Biochemist: The target is a DUF4166 domain-containing protein from Ahniella.

Target sequence: MSADIPTLATPRLFQSLLGAGFAQLPAANQAMHQIAGRSEAHGHARIERGRNLLARLVGAMARMPTAADRAPLCVRFDTVNPYTEQWTRRFGTQAFSSRLAMEHGALVERLFPLTLRFRLQVADGVLHWQLLDARVLGLIPMPRWFAPSVEAREWSDAGRYHFLAGVSLPGVGLIVRYQGSLDAPKPCPF

Starting binder: PSLEEQFAQATKDNGETFKRFLAAGKRYEADDSDKTWDEALAAFKEFVATLMALMLVIYKMKQAQ

The predicted pose of the binder on its target:
Amino acid sequence: MSADIPTLATPRLFQSLLGAGFAQLPAANQAMHQIAGRSEAHGHARIERGRNLLARLVGAMARMPTAADRAPLCVRFDTVNPYTEQWTRRFGTQAFSSRLAMEHGALVERLFPLTLRFRLQVADGVLHWQLLDARVLGLIPMPRWFAPSVEAREWSDAGRYHFLAGVSLPGVGLIVRYQGSLDAPKPCPF
Amino acid sequence: PSLEEQFAQATKDNGETFKRFLAAGKRYEADDSDKTWDEALAAFKEFVATLMALMLVIYKMKQAQ
Repeated sequence: MSADIPTLATPRLFQSLLGAGFAQLPAANQAMHQIAGRSEAHGHARIERGRNLLARLVGAMARMPTAADRAPLCVRFDTVNPYTEQWTRRFGTQAFSSRLAMEHGALVERLFPLTLRFRLQVADGVLHWQLLDARVLGLIPMPRWFAPSVEAREWSDAGRYHFLAGVSLPGVGLIVRYQGSLDAPKPCPF
Repeated sequence: PSLEEQFAQATKDNGETFKRFLAAGKRYEADDSDKTWDEALAAFKEFVATLMALMLVIYKMKQAQ
């Protein structure tokens, strides 16, 4: 019956960025990126922090979560418009938010004072976030010798969403790395 | 103030905060406590703030060329 066939939903941020590549993602990963309104996903993560003084100061100033072998994780997704999402990541009692948007075919993540631009690519069911550049205060390009190195991937294992995100700085080393898994997202009230 | 005057002031401010940060870092390394950690973090934040201000002035000077 035609009434039972859904009309195609307005593409969301990652669908728009990935185009045909979105369908190459496993079902758990697609579900994490097809959220309308507000949803939450729960799971756990291992959190690593750089141990040298400068890395610890950078992480503390940026309010990165403290190291833990298995911290409870909640990610809240808020759809601002079809091309913009707000993500709030909570590791135990520590949380940080960023705004993600599509700009000129790239994923732009705003996490004050940094603006990070990424190219998204799918290979063998893995979503890779490749850092293109970083800017300070939205304007000032970071020189290459100060620019962060970012390791960011999403995949599925046993039908469950998995992720890894890590940030390092030249001359400092690892700032933070977290990896873990999430249950399927569930809608929640605003 | 002119861009040249802004650059001179930002350079001076960043140099002063850098010296204070190095000193606070040395105190923390000599005495690992919450107090010295808080001082080092505060000094680091000040250094980063003046560094960003200096970067902004440099950016403005490049745009004026």

Structural biologist: All structures and outcomes here come from computation, with interfaces scored in models and nothing measured by experiment.

Biochemist: The first round is L56V. What does that leucine touch?

Structural biologist: Leu56, on the binder's second helix, rests against the target's Ile140. The mutation scores far above the starting design and becomes the baseline. Valine keeps the same partner, so contacts alone don't explain the gain. Its shorter side chain may let the helix settle more comfortably against the strand carrying Ile140.

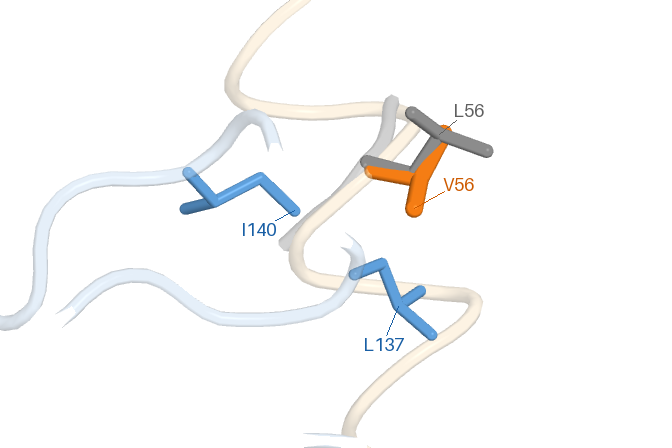
L56V beside the target's Leu137 and Ile140, with the old side chain in gray, the new one in orange and target residues in blue. Throughout, dashed lines are the polar contacts of just the one model drawn; only those that persist from model to model count as bonds in the text.

Biochemist: What about F21Y, on the first helix?

Structural biologist: The binder's Phe21 lies against Leu57 of a target helix. Tyrosine brings a large predicted loss, and the model no longer places the binder reliably. The added hydroxyl may land in greasy surroundings with no hydrogen-bond partner.

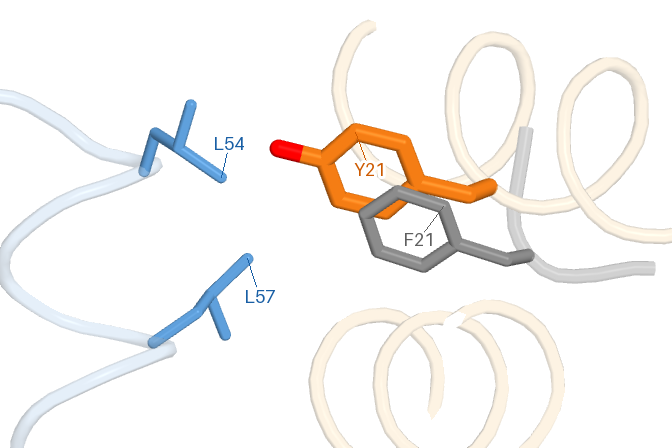
F21Y with the target's Leu54 and Leu57.

Biochemist: How does M52L fare?

Structural biologist: In the baseline, Met52 on the second helix reaches the target's Pro113 and Val136. Leucine is far inferior by the score. It loses Pro113 and only grazes Val136. Both side chains are hydrophobic, but it probably takes methionine's length and flexibility to reach this patch.

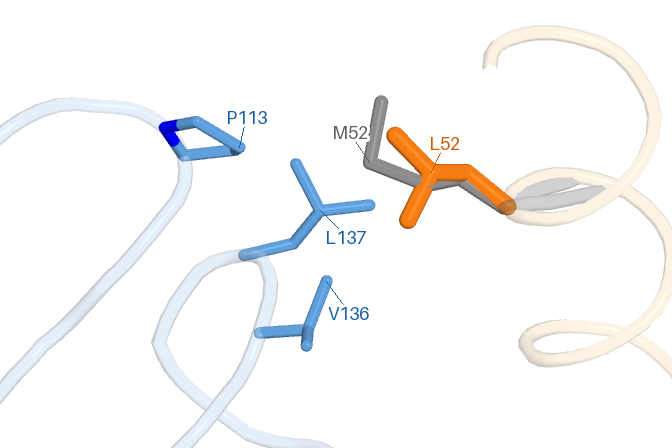
M52L with the target's Pro113, Val136 and Leu137.

Biochemist: Next is D31N, in the loop between the binder's helices.

Structural biologist: Asp31 has no consistent partner on the target. The mutation is predicted to be strongly deleterious. Asparagine finds no partner either, so the interface offers no explanation. Aspartate often stabilizes turns and helix ends, and it might help hold the two helices in position.

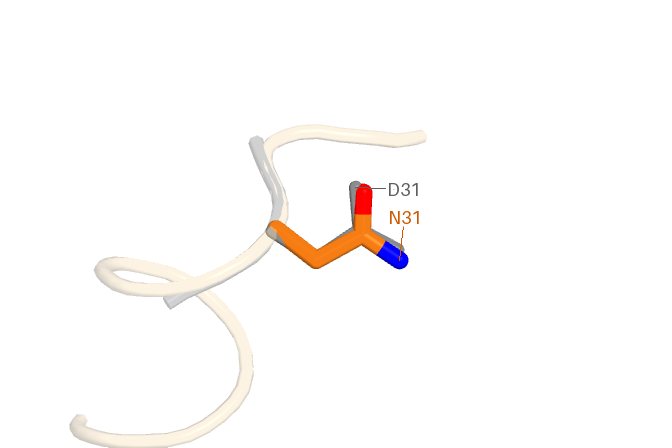
D31N, with no target residue near enough to draw.

Biochemist: And R20K, which keeps the positive charge?

Structural biologist: Arg20, on the first helix, makes no lasting contact with the target. Lysine scores below the baseline. It also stays clear of the target, leaving the cause uncertain, though arginine might support the binder's own helix better.

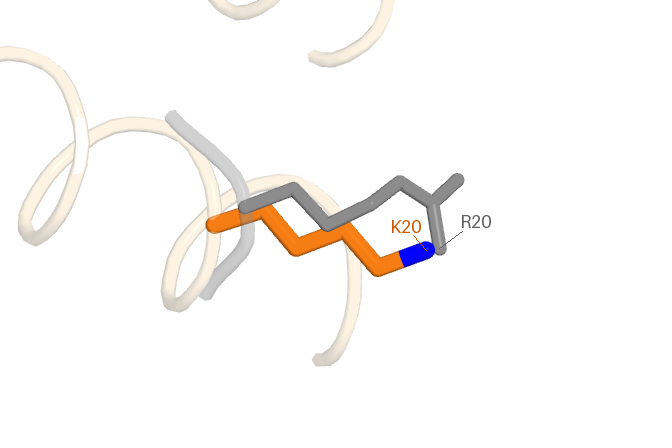
R20K, with no target residue in close range.

Biochemist: What happens with E29Y?

Structural biologist: Glu29, at the end of the first helix, just brushes the target's Leu53. The variant falls far below the baseline in score. Its placement on the target is uncertain, so I can't assign new contacts. The ring could be too bulky here, or the lost negative charge could matter.

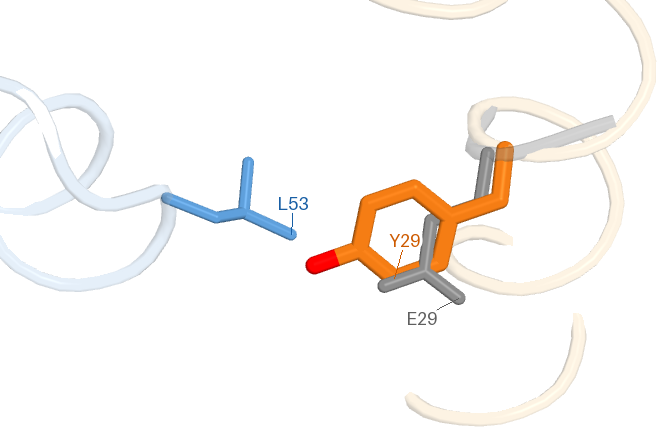
E29Y laid onto the baseline's pose, with the target's Leu53.

Biochemist: A40V adds two methyl groups on the second helix. Where does the alanine sit?

Structural biologist: Ala40 is in light contact with the target's Leu57. The prediction is a large loss, with no dependable arrangement of the complex. Valine may crowd a tight space, and its branching near the backbone suits a helix less well than alanine does.

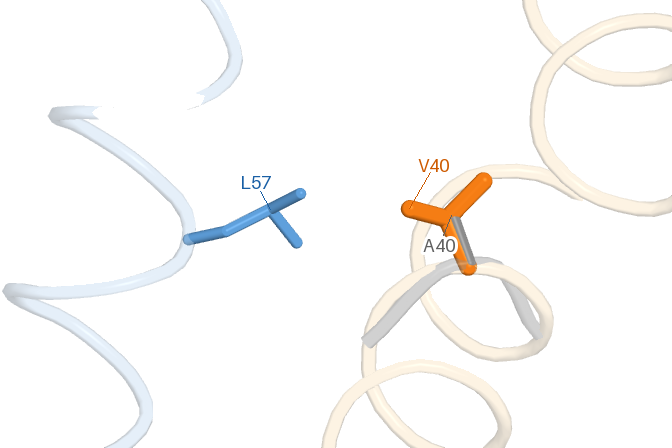
A40V with the target's Leu57.

Biochemist: Now Y59F, which removes a hydroxyl.

Structural biologist: Tyr59, late in the second helix, leans on the target's Ile140 and Pro141. Phenylalanine scores far below it, and the binder's position becomes doubtful. That suggests the hydroxyl matters, although the baseline shows no hydrogen bond from it to the target. It may simply suit a site partly exposed to water.

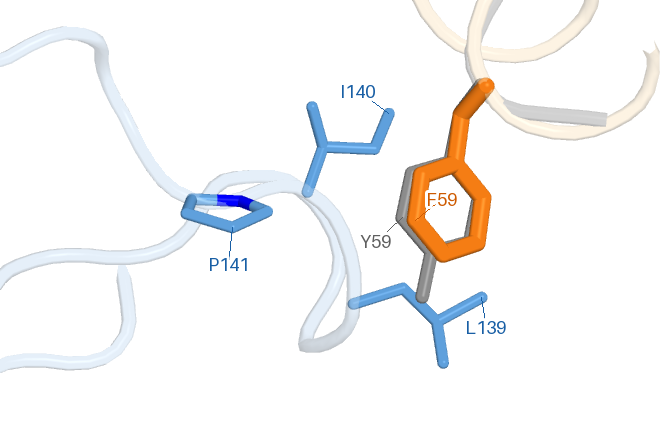
Y59F overlaid on the baseline's pose, with the target's Leu139, Ile140 and Pro141.

Biochemist: What does Y59H do at the same position?

Structural biologist: It replaces the tyrosine on the target's Ile140 and Pro141 with a smaller polar ring, and is predicted to be highly deleterious. Histidine gives up those contacts and only skims the target's Leu139. Taken with phenylalanine, this suggests the site needs both a broad ring and a polar tip.

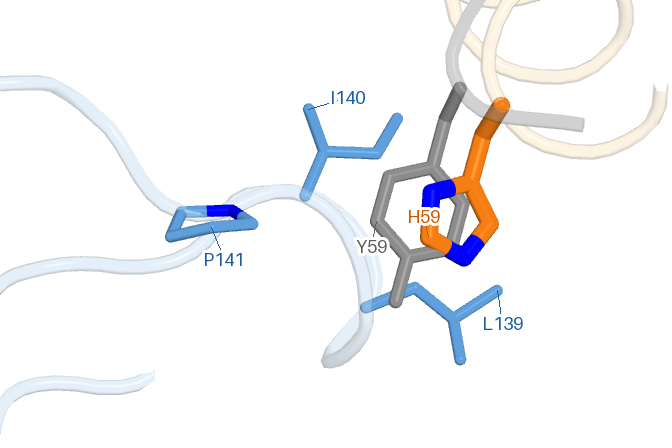
Y59H with the target's Leu139, Ile140 and Pro141.

Biochemist: K45E reverses a charge. What is the lysine near?

Structural biologist: Lys45, on the second helix, lies along the target's Met61. Glutamate gives a predicted gain and joins Val56 in the baseline. It still touches Met61. The target's Arg63 is nearby, so a negative charge may be more welcome than a positive one, but that is an inference, as no salt bridge appears.

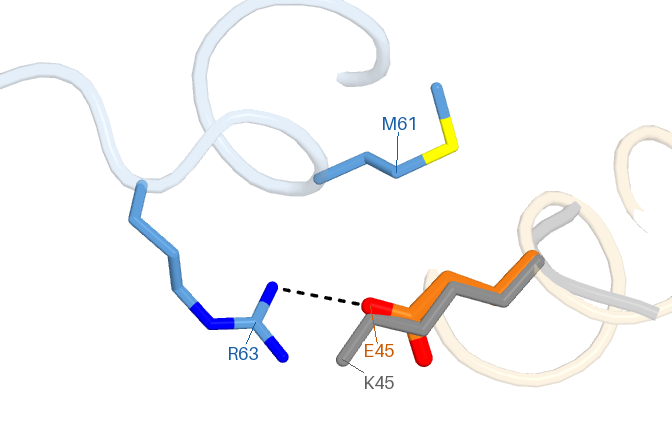
K45E with the target's Met61 and Arg63.

Biochemist: How about Y59R on that baseline?

Structural biologist: The binder's Tyr59 now rests on the target's Leu139 and Ile140. By the score, arginine is greatly inferior, and the model cannot settle on a placement. A flexible, charged chain is probably a poor substitute for a ring on these hydrophobic residues, and the target's nearby Arg135 might repel it.

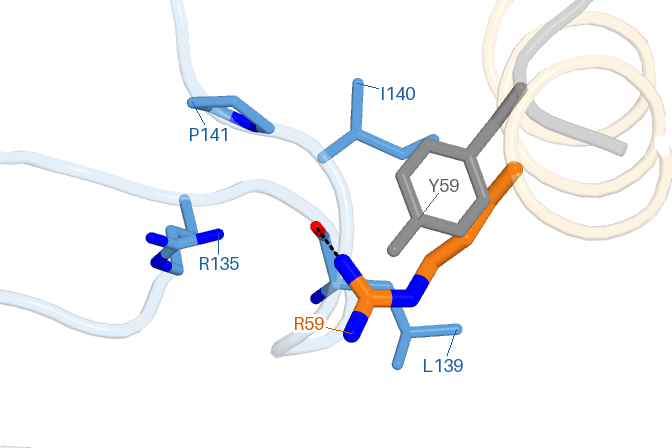
Y59R with the target's Arg135, Leu139, Ile140 and Pro141.

Biochemist: What does the prediction say for F44L?

Structural biologist: Phe44, on the second helix, nestles among the target's Leu54, Leu57, Val58 and Met61. Changing it produces a large predicted loss. Leucine keeps the others but loses Leu54. Meanwhile, the binder's Phe21 picks up Leu54 and its Ala40 presses on Leu57. Those extra contacts apparently can't make up for a ring that fills the hollow.

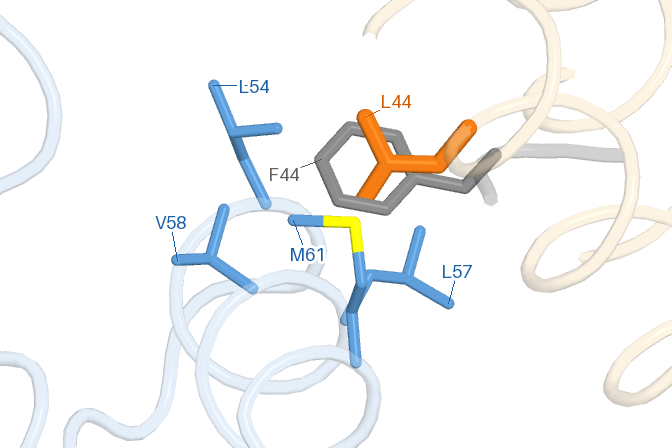
F44L with the target's Leu54, Leu57, Val58 and Met61.

Biochemist: Y28W puts a larger ring on the first helix. What is there now?

Structural biologist: Tyr28 sits against the target's Leu53 and forms a hydrogen bond with its Arg56. Tryptophan scores far below the baseline. It still meets Leu53, but the hydrogen bond is gone, and the binder's Glu29 loses its own contact with Leu53. The missing hydroxyl and the extra bulk may both contribute.

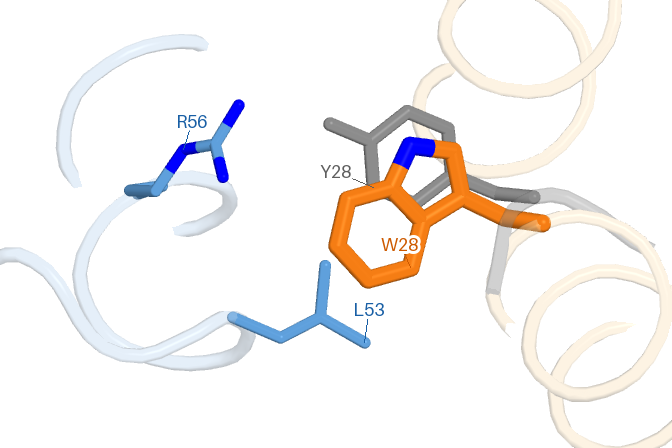
Y28W with the target's Leu53 and Arg56.

Biochemist: And E29R, next door?

Structural biologist: In this baseline, Glu29 lies against the target's Leu53. Arginine is predicted to be severely deleterious, and the complex has no trustworthy geometry. Like tyrosine, it adds size and removes the negative charge, so either could be responsible.

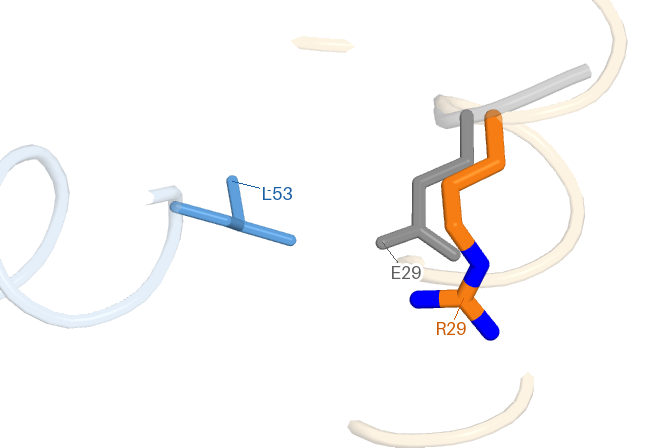
E29R superimposed on the baseline's pose, with the target's Leu53.

Biochemist: What comes of A23E?

Structural biologist: Ala23, on the first helix, doesn't engage the target. The mutation is predicted to be neutral, and the baseline keeps alanine. Glutamate doesn't engage it either, and presumably points into solvent, where a charge is easily accommodated.

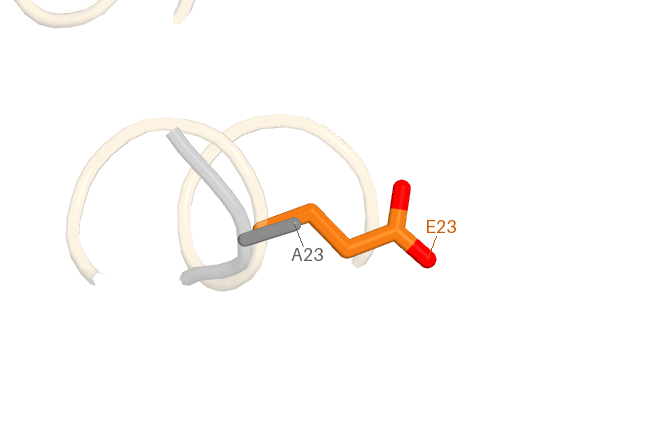
A23E, with no target residue close enough to show.

Biochemist: E29Q keeps the size and drops the charge. How does it compare?

Structural biologist: It replaces the binder glutamate that touches the target's Leu53, and scores below the baseline, though less drastically than tyrosine or arginine. Glutamine preserves the Leu53 contact. Together, these variants suggest that both negative charge and modest size help, although no charged partner shows up among the contacts.

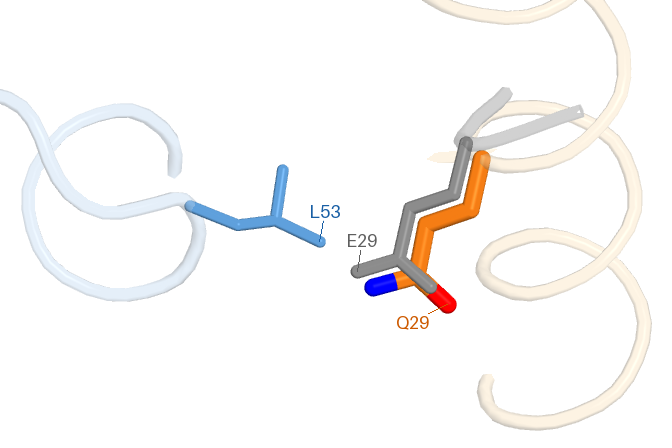
E29Q with the target's Leu53.

Biochemist: What about Y28I?

Structural biologist: This removes the binder tyrosine that covers the target's Leu53 and hydrogen-bonds to Arg56. The result is a large predicted loss, with no credible placement to inspect. Isoleucine, like tryptophan, lacks the hydroxyl, which supports the idea that the bond to Arg56 matters, though both also change the shape.

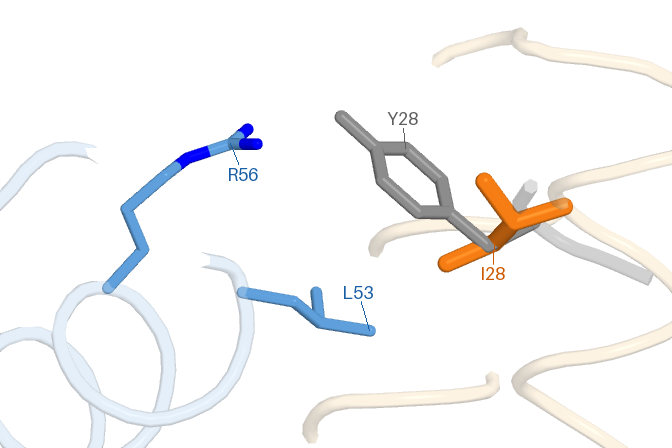
Y28I laid over the baseline's pose, with the target's Leu53 and Arg56.

Biochemist: Which design comes out best overall?

Structural biologist: The one carrying K45E/L56V. It scores far above the start, and its interface is modelled with confidence.

Final binder: PSLEEQFAQATKDNGETFKRFLAAGKRYEADDSDKTWDEALAAFEEFVATLMALMVVIYKMKQAQ

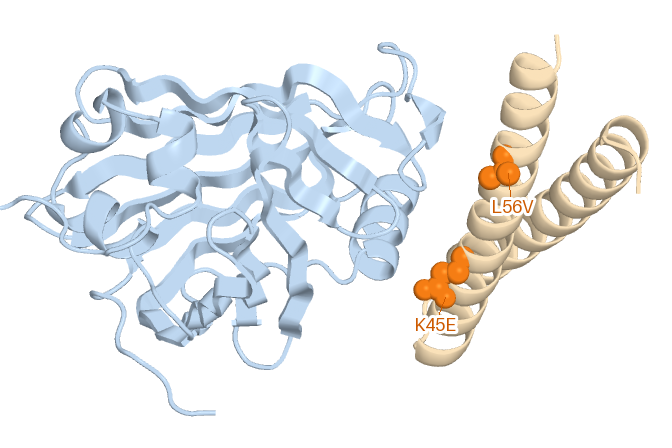
The whole final complex, with the target in pale blue, the binder in pale orange and the side chains changed by K45E/L56V as orange spheres.

Biochemist: So what does this target want from a binder?

Structural biologist: The predictions favor hydrophobic coverage of two areas. One is the target helix from Leu53 to Met61. There the binder does best with Phe44 filling the hollow, Phe21 on Leu57, a small Ala40, and Tyr28 hydrogen-bonded to the target's Arg56. Glutamate is preferred at binder positions 29 and 45, beside the target's Leu53 and Met61 respectively. The binder's Trp37, Leu41 and Val48 also cover this helix, but no round tests them.

The other area comprises the target's Pro113, Val136, Leu139 and Ile140. It favors a long, flexible Met52, a compact Val56 and tyrosine at 59, with the untested Met55 also in contact.

The predictions argue against adding a hydroxyl at binder position 21, adding bulk at 29 or 40, shortening 44 or 52, and replacing Tyr28 or Tyr59. They also favor keeping the binder's Arg20 and Asp31, where even conservative mutations score lower despite making no steady contact with the target.